# Editing a nanobody against the peptide chaperone PqqD

The target was PqqD from Actinomycetes, a peptide chaperone of pyrroloquinoline quinone biosynthesis.

Target sequence: MDSTDRPRLARHVRMTFCRTRQRHILQRPETVVVLNGSGADILALCDGRHTVAEIVAELGARYGTVPGDEVRRFLTRLVARRCVELTHG

Starting nanobody (VHH): EVQLAESGGGLVEPGGSLRLSCAASGRYFSFYEFGWGRQAPGKQRELVATISSGGITDYVDSVKGRFTISRDNAKNTVYLQMNSLKPEDTAVYYCNADLTLLGDDERSSWGQGTQVTVSS

Predicted complex (target, then binder):
């Protein structure tokens, strides 16, 4: 994953809050992916316009020091699951 | 990599109170979710209290109203205030630091624990 990539949710994926789980989830036609911690905050910035570098910087303004490698790990795993799509900046 | 050091355990009478502290090292304190787990002899460790990065708390029913988890991001410290202690609260208490962002990709760490004994 390149820091200039611009992630966004895939078109058939929705992020919603699941009251039963008390967690945000990503809904796909046949599966659900559960988000923990700041995962929903990261994905809220994945609008196809922010680069990965800009997402990490924006999270840093909110959280102070942010583990950029964990953010990239999270997004990379979601790309592999076809929940997130990338465009090159 | 976070390192966790618990303190504040000890021997207390039923009905008494203790305050546990967890000093967390590392640069990412504000990004972590934290919790307290406990393990009584012969039992599995159970999380009893959690606090999100945004300060939202959750508790298991057996401690609701008696235990309060809090965090101080300026001091990199997590607390567990334990009131109205009962003999069944006797356990080793562990601090948990959780960086998990996907539910099936666990990224959490536990401290070495501090003993709490409630004598009857």
């Amino acid at each position: 994953m390149d820091s200039t990539d611009r992630p966004r949710l895939a078109r058939h994926v929705r992020m919603t809050f699941c009251r039963t789980r008390q967690r945000h989830i990503l809904q796909r036609p046949e599966t659900v992916v559960v988000l923990n911690g700041s995962g929903a905050d990261i994905l809220a910035l994945c609008d196809g316009r922010h680069t990965v570098a800009e997402i990490v910087a924006e999270l840093g303004a909110r959280y102070g020091t942010v583990p950029g490698d964990e953010v990239r790990r999270f997004l990379t795993r979601l790309v592999a699951r076809r929940c997130v799509e990338l465009t090159h900046g | 990599e976070v390192q966790l050091a618990e303190s504040g355990g000890g021997l207390v009478e039923p009905g008494g109170s203790l305050r546990l502290s967890c000093a967390a090292s590392g640069r990412y304190f504000s990004f972590y979710e934290f919790g307290w787990g406990r393990q009584a002899p012969g039992k599995q460790r159970e999380l009893v209290a959690t606090i999100s990065s945004g300060g939202i708390t959750d508790y298991v029913d057996s401690v609701k109203g008696r235990f309060t988890i809090s965090r101080d991001n300026a001091k990199n410290t997590v607390y567990l205030q334990m009131n109205s202690l009962k003999p069944e609260d006797t356990a080793v208490y562990y601090c948990n630091a959780d960086l998990t962002l996907l539910g099936d990709d666990e990224r959490s760490s536990w401290g070495q624990g501090t003993q709490v004994t409630v004598s009857s």

Residues are numbered sequentially along each chain, not by an antibody scheme. All structures here are predictions, and the binding outcomes were computed from their interfaces rather than measured.

The site spanned helices, loops and a strand. The binder's CDR3 paired its backbone with target Val34 and Asn36, laid Leu101 and Leu102 against helical Phe74, and formed salt bridges with target Glu70, Arg73, Arg77 and Arg81. In CDR1, Tyr28 and Phe31 covered the target loop from Thr65 to Pro67. Each round edited the best design so far, called the reference.

## Round 1: Arg27Leu/Leu102Asp

As a variant of the reference, Arg27Leu/Leu102Asp was a weaker predicted binder. In CDR1, Arg27 had rested on target Thr65, whereas leucine found no lasting partner. In CDR3, Leu102 had touched target Phe74, Arg77 and Leu78; aspartate kept Phe74 and formed a salt bridge with Arg77, but lost Leu78. A charge may have been a poor exchange for nonpolar contact, though either edit could have been responsible. The reference stood.

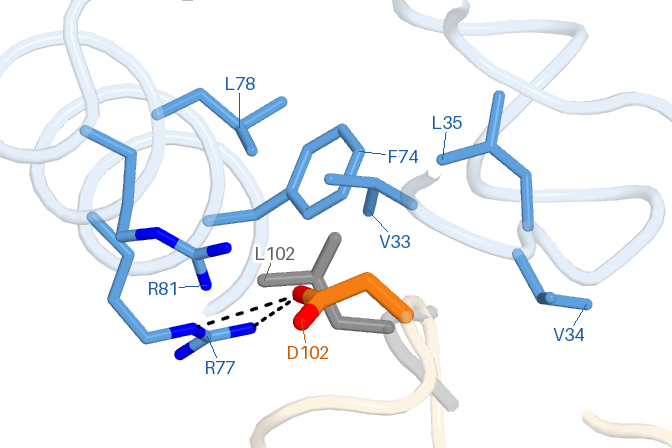
Leu102Asp near target Phe74, Arg77 and Leu78, with the old side chain gray, the new one orange and target residues blue. Only one of the repeated predictions is pictured each time, with dashes for its possible hydrogen bonds; only those that persist from model to model count as bonds in the text.

## Round 2: Asp104Glu

Following Asp104Glu, the binder was expected to hold the target less tightly. Either acid at this CDR3 position bridged to target Arg81, but binder Thr100, Leu102 and Arg107 lost contact with target Asn36, Arg77 and Arg73, respectively. In this setting, the extra methylene may have displaced the loop without improving the ion pair. The edit was dropped.

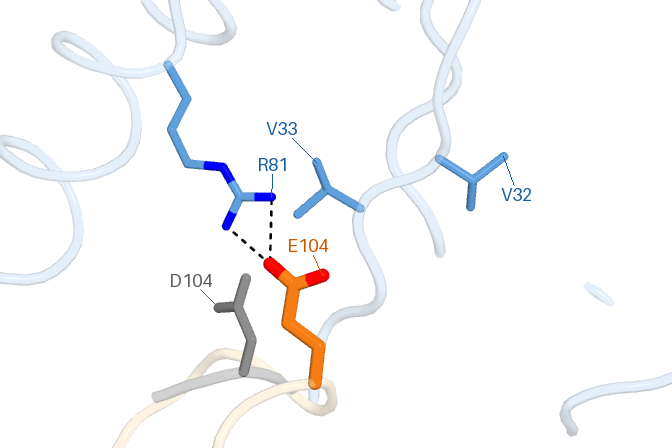
Asp104Glu beside target Val33 and Arg81.

## Round 3: Tyr28Leu/Phe31Tyr

The predicted affinity of Tyr28Leu/Phe31Tyr came out far behind that of the reference. Both original CDR1 rings had lain against target Val66 and Pro67, with Phe31 also reaching Ser38 and Tyr63. The variant could not be placed reliably, so its contacts were unknown. Removing one ring or adding a hydroxyl to the other might have spoiled the fit. Neither edit was kept.

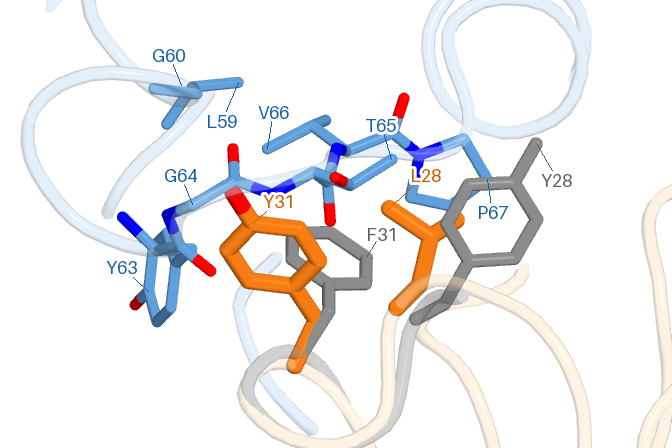
Tyr28Leu/Phe31Tyr laid onto the earlier design's pose, near target Tyr63, Thr65, Val66 and Pro67.

## Round 4: Leu102Tyr/Gly103Ile

For Leu102Tyr/Gly103Ile, the computed verdict was much worsened binding. In the reference CDR3, Leu102 lay against the helix bearing target Phe74, and Gly103 made a backbone hydrogen bond with target Val34. No dependable binding geometry emerged for the variant. Two enlarged neighbors may have crowded the space between helix and strand, and both were discarded.

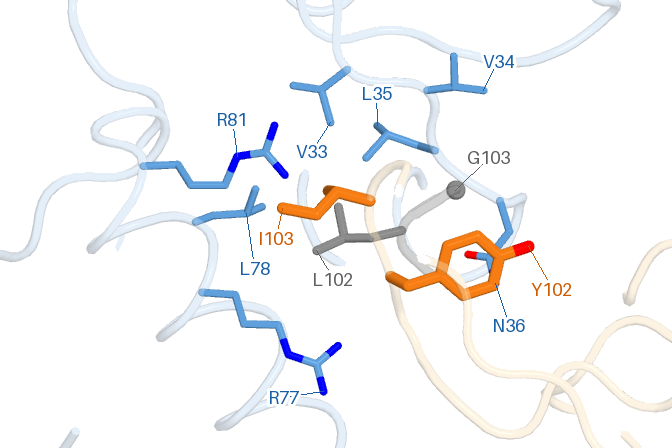
Leu102Tyr/Gly103Ile near target Val34, Arg77 and Leu78.

## Round 5: Ser30Tyr/Gly103Asn/Arg107Gly

Ser30Tyr/Gly103Asn/Arg107Gly was predicted to be a far weaker binder than the reference. Ser30 in CDR1 had only grazed target Tyr63, while in CDR3 Gly103 had paired with target Val34 and Arg107 had bridged to Glu70. The variant's placement was too uncertain to interpret. Enlarging position 103 was again suspect, but so were the added ring and the deleted charge. The reference was unchanged.

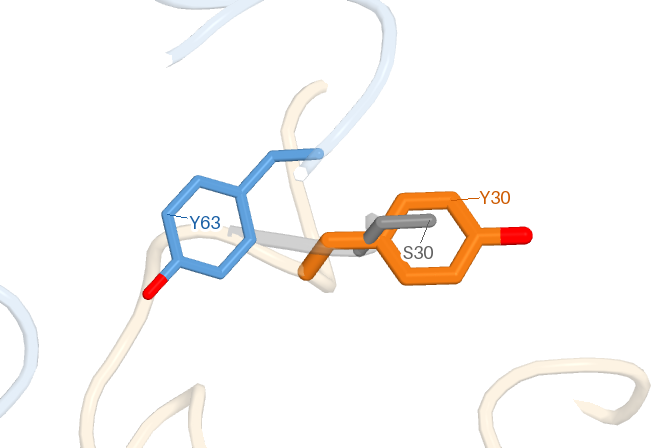
Ser30Tyr beside target Tyr63.

## Round 6: Leu101Ala/Leu102Met

With Leu101Ala/Leu102Met, modelled binding became much looser. Leu101 had anchored CDR3 against target Ser38, Ile42 and Phe74 while its backbone bonded to Asn36. Alanine merely brushed target Val34, Met102 had no consistent partner, and the binder shifted position. The loop appeared to need its hydrophobic anchors to stay seated, and both leucines were retained.

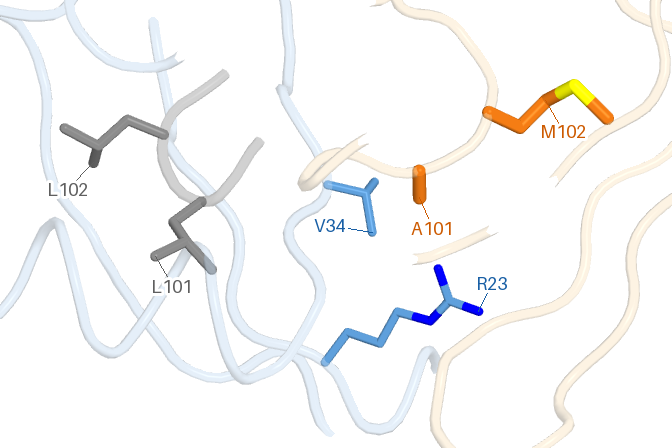
Leu101Ala/Leu102Met near target Arg23 and Val34, with the old binder laid onto the new pose.

## Round 7: Arg27Leu/Ser53Tyr/Leu99Lys

Set against the reference, Arg27Leu/Ser53Tyr/Leu99Lys fell far behind in predicted affinity. In CDR2, Ser53 had scarcely reached the target, whereas tyrosine met target Gly37, Ser38 and Tyr63 and hydrogen-bonded to Asp41. However, Leu27 lost target Thr65, and Lys99 in CDR3 kept Glu70 but lost Pro67. The binder moved, parting its Leu101 from target Ile42. New contacts at the edge apparently could not repay losses at the center, and the edits were dropped.

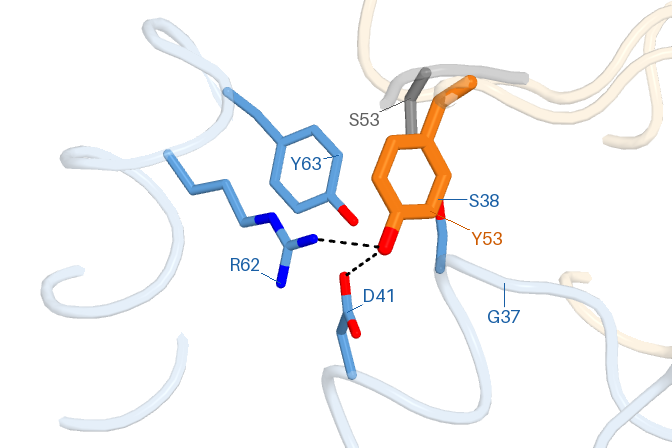
Ser53Tyr among target Gly37, Ser38, Asp41 and Tyr63.

## Round 8: Thr100Gly/Asp105Glu

The computed verdict on Thr100Gly/Asp105Glu, both in CDR3, was worsened binding. Thr100 had leaned on target Asn36, which glycine only skimmed. Glu105 preserved the salt bridges to target Arg73 and Arg77, but binder Leu99 and Leu101 lost target Pro67 and Ile42, respectively. Glycine's flexibility may have loosened the loop, although its effect was not isolated. The reference remained.

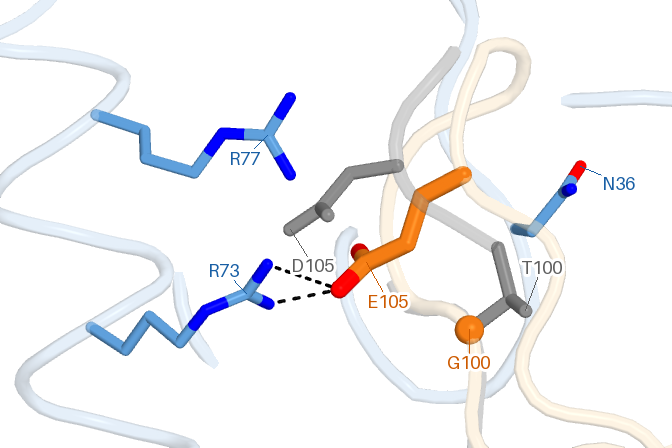
Thr100Gly/Asp105Glu near target Asn36, Arg73 and Arg77.

## Round 9: Gly103Ala

As a variant of the reference, Gly103Ala was a stronger predicted binder. Alanine kept the CDR3 backbone hydrogen bond to target Val34 and added side-chain contact with that same residue. A methyl group probably filled a small gap and steadied the backbone, where isoleucine and asparagine may have been too large. This variant became the reference.

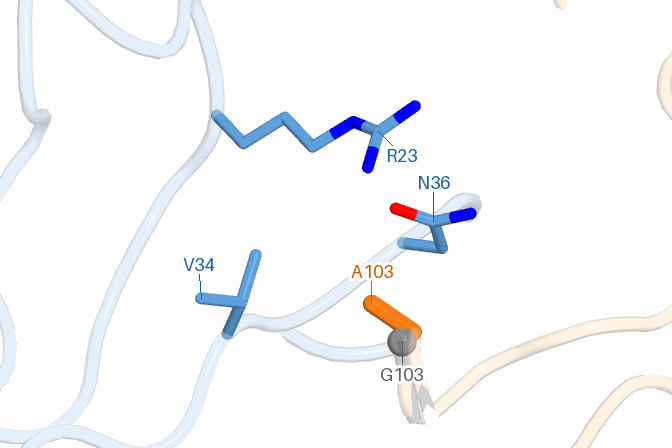
Gly103Ala beside target Arg23, Val34 and Asn36.

## Round 10: Glu33Asp/Leu101Ile

Following Glu33Asp/Leu101Ile, the binder was expected to grip far less tightly. In CDR1, Glu33 had just reached target Gly37; aspartate bonded to that residue's backbone and touched Asn36. Ile101, however, lost leucine's backbone bond to target Asn36 and its seat among Ser38, Gly39, Ile42 and Phe74. Branching next to the backbone may have kept it out of this pocket, despite its equal size. Neither edit went forward.

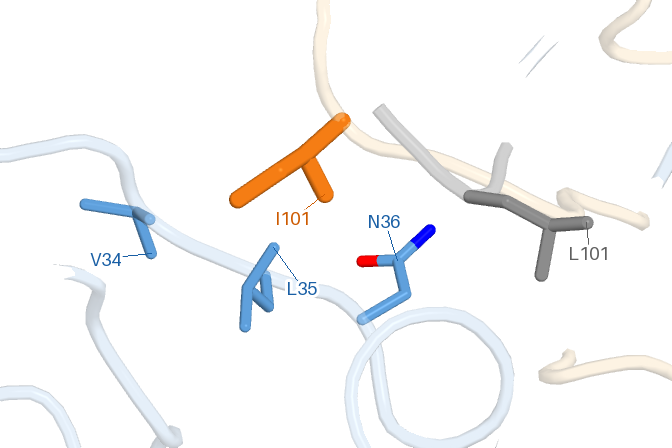
Leu101Ile near target Val34, Leu35 and Asn36, with the old binder laid onto the new pose.

## Round 11: Ser52Asp/Leu101Phe/Asp104Glu

The predicted affinity of Ser52Asp/Leu101Phe/Asp104Glu came out ahead. Phe101 preserved leucine's contacts and extended them to target Glu70. Glu104 bridged to target Arg77 as well as Arg81, and Asp52 in CDR2 grazed Gly37, where serine had lacked a partner. Binder Ser30 and Phe31 also gained hydrogen bonds to target Tyr63 and Ser38. A better-filled pocket was plausible, but no edit could be credited separately. All three entered the reference, including the glutamate that had been unfavorable alone.

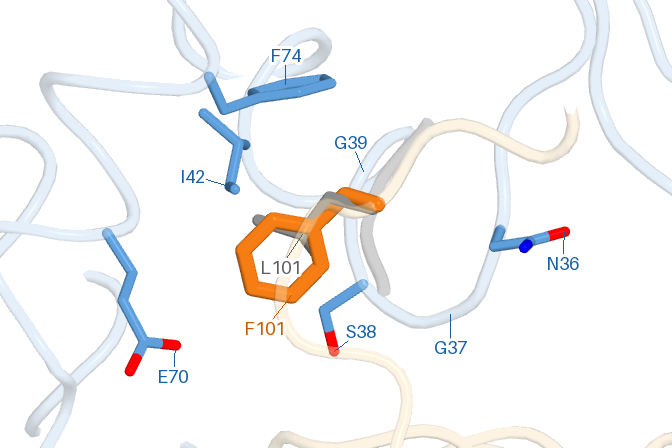
Leu101Phe among target Asn36, Ser38, Ile42, Glu70 and Phe74.

## Round 12: Glu33Asp/Asp105Glu

For Glu33Asp/Asp105Glu, predicted binding worsened sharply. Glu33 had by now formed a salt bridge with target Arg23 and a hydrogen bond to the Gly37 backbone; aspartate bonded only to Asn36. Neighboring binder Tyr32 lost target Pro67 and Glu70. Since either acid at 105 bridged to target Arg77, the shortened reach at 33 seemed the likelier cause. The reference held.

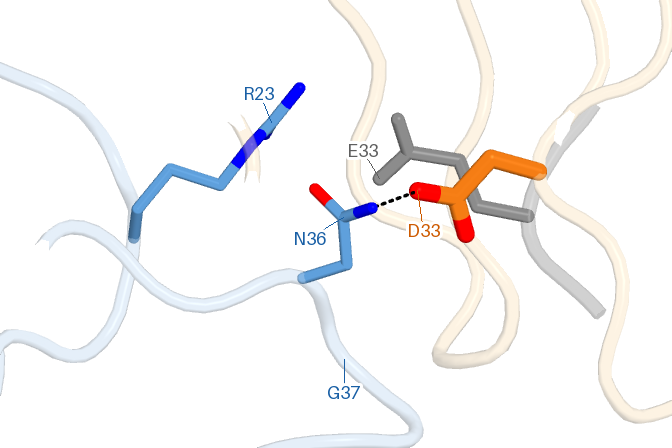
Glu33Asp beside target Arg23, Asn36 and Gly37.

## Round 13: Tyr28His/Asp58Asn

Tyr28His/Asp58Asn was modelled as a stronger binder than the reference. Histidine retained tyrosine's contacts with target Thr65, Val66 and Pro67, and added hydrogen bonds to Thr65 and the Val66 backbone. Position 58 in CDR2 stayed peripheral, with asparagine skimming target Arg21 to Arg23. A compact ring with polar nitrogens may have suited the target loop, although the edits were not separated. Both were carried forward.

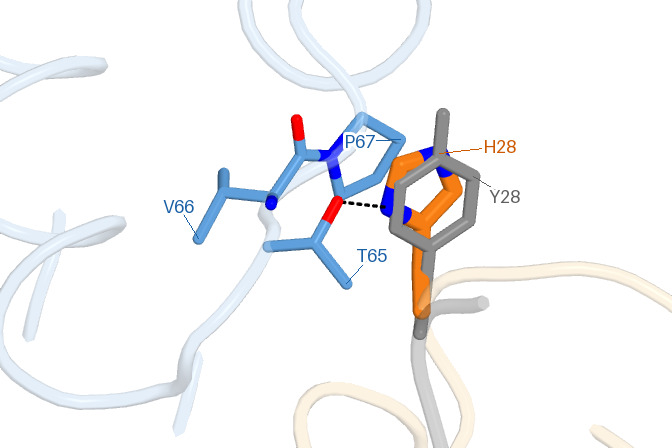
Tyr28His against target Thr65, Val66 and Pro67.

## Round 14: Thr100Tyr/Ala103Val

After Thr100Tyr/Ala103Val, the binder was predicted to hold the target much less tightly. The backbone hydrogen bond from position 100 moved from target Arg77 to Asn36. Val103 kept alanine's contacts with target Arg23 and Val34 and added Asn36, yet binder Ser30 and Tyr32 lost their bonds to target Tyr63 and Glu70. Extra bulk in CDR3 may have unsettled CDR1. Both edits were dropped.

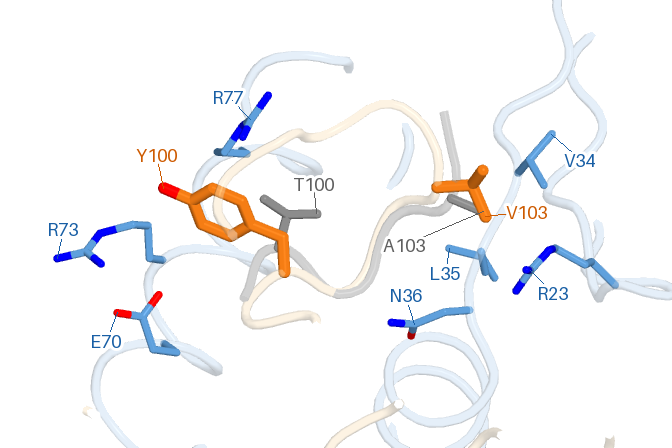
Thr100Tyr/Ala103Val near target Arg23, Val34, Asn36 and Arg77.

## Round 15: His28Tyr/Gly54Arg/Asp105Glu

In computed affinity, His28Tyr/Gly54Arg/Asp105Glu came out about even with the reference. Tyrosine still covered the target loop but gave up histidine's hydrogen bonds. In CDR2, where Gly54 had lacked a partner, arginine touched target Gly37 and bridged to Asp41. Neither acid at 105 engaged the target consistently. Gains and losses may have cancelled, and the reference stayed.

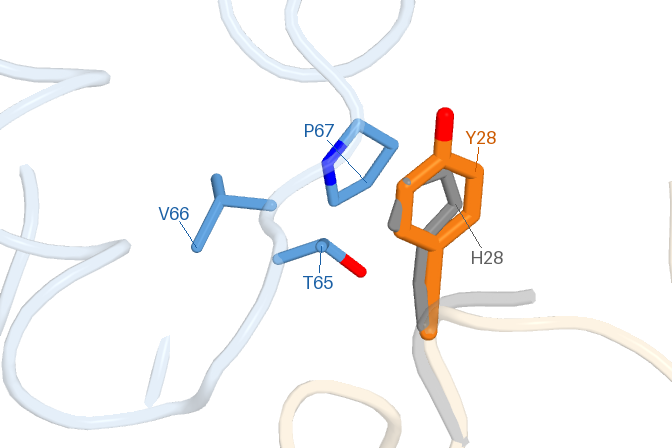
His28Tyr beside target Thr65, Val66 and Pro67.

## Round 16: Tyr32Ser/Phe101Tyr

The modelled verdict on Tyr32Ser/Phe101Tyr was greatly worsened binding. In CDR1, Tyr32 had lain against target Pro67 and hydrogen-bonded to Glu70, and serine did neither. Tyr101 kept most of phenylalanine's contacts but lost target Val71. The missing ring, a hydroxyl in a largely nonpolar pocket, or both could have accounted for the decline. Neither edit was adopted.

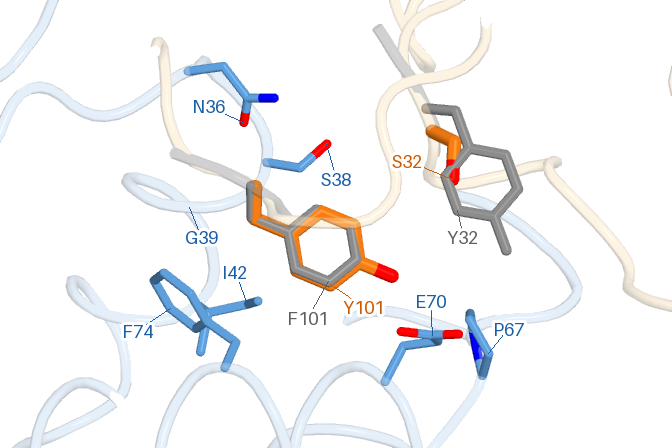
Tyr32Ser/Phe101Tyr near target Ile42, Pro67, Glu70 and Phe74.

## Round 17: His28Tyr/Gly54Arg

His28Tyr/Gly54Arg was predicted to be about as effective a binder as the reference. Position 28 again lost its hydrogen bonds, while Arg54 bridged to target Asp41 and this time also bonded to His24. The match with round 15 suggested that the choice of acid at 105 mattered little in this background. The reference was retained.

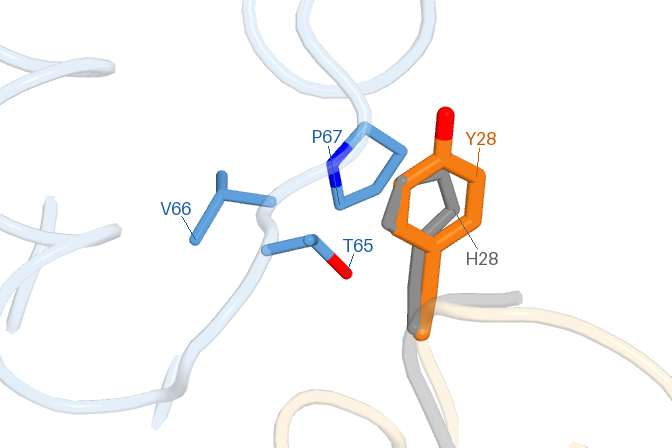
His28Tyr next to target Thr65, Val66 and Pro67.

## Round 18: His28Tyr/Thr100Gly

Following His28Tyr/Thr100Gly, expected binding was far looser. Tyr28 again lacked histidine's hydrogen bonds, and the backbone at 100 bonded to target Asn36 instead of Arg77. Binder Ser30, Phe31 and Tyr32 lost contacts with target Tyr63, Val66 and Pro67, respectively. Every variant replacing Thr100 had fared worse, suggesting that threonine supported the loop's shape, though it was never changed alone. The edits were discarded.

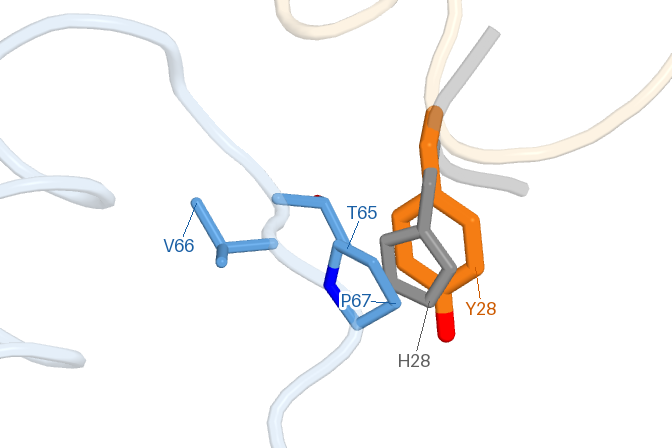
His28Tyr alongside target Thr65, Val66 and Pro67.

## The resulting design

The best design overall came from round 13 and carried Tyr28His/Ser52Asp/Asp58Asn/Leu101Phe/Gly103Ala/Asp104Glu. Its interface was modelled with confidence, and its predicted binding was far better than that of the starting nanobody.

Final sequence: EVQLAESGGGLVEPGGSLRLSCAASGRHFSFYEFGWGRQAPGKQRELVATIDSGGITNYVDSVKGRFTISRDNAKNTVYLQMNSLKPEDTAVYYCNADLTFLAEDERSSWGQGTQVTVSS

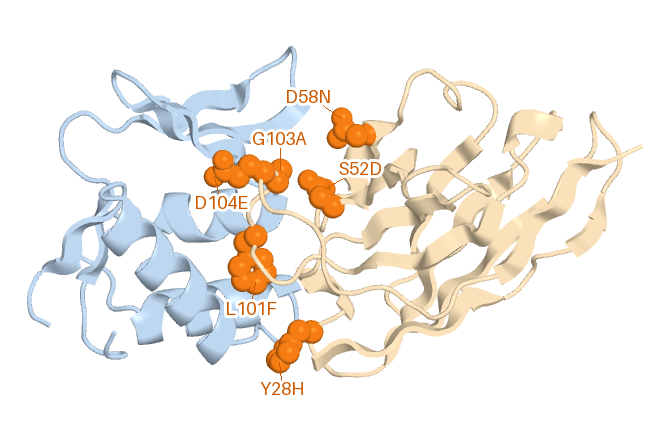
The whole final complex, with the target pale blue, the binder pale orange and side chains that differ from the start as orange spheres.

## What the target wants from a binder

The predictions favored a CDR3 that paired its backbone with target Val34 and Asn36 and filled the pocket lined by Ile42, Val71 and Phe74. Phenylalanine at binder position 101 served this role, as leucine had earlier, flanked by Thr100 and Leu102. Position 103 preferred alanine, the only edit shown to help by itself, and an acid at 104 met target Arg81.

In CDR1, the predictions favored rings at 28, 31 and 32 around target Pro67, with histidine adding hydrogen bonds at 28. Glutamate at 33 had the length to reach target Arg23. New CDR2 contacts with target Asp41 brought no net predicted gain in the combinations tried.

The changes to avoid, all judged from combined edits, were alanine, isoleucine or tyrosine at binder position 101, anything larger than alanine at 103, replacement of Thr100 or Leu102, shortening of Glu33, and loss of the CDR1 rings. Added contacts tended to help predicted binding only when both loops stayed seated.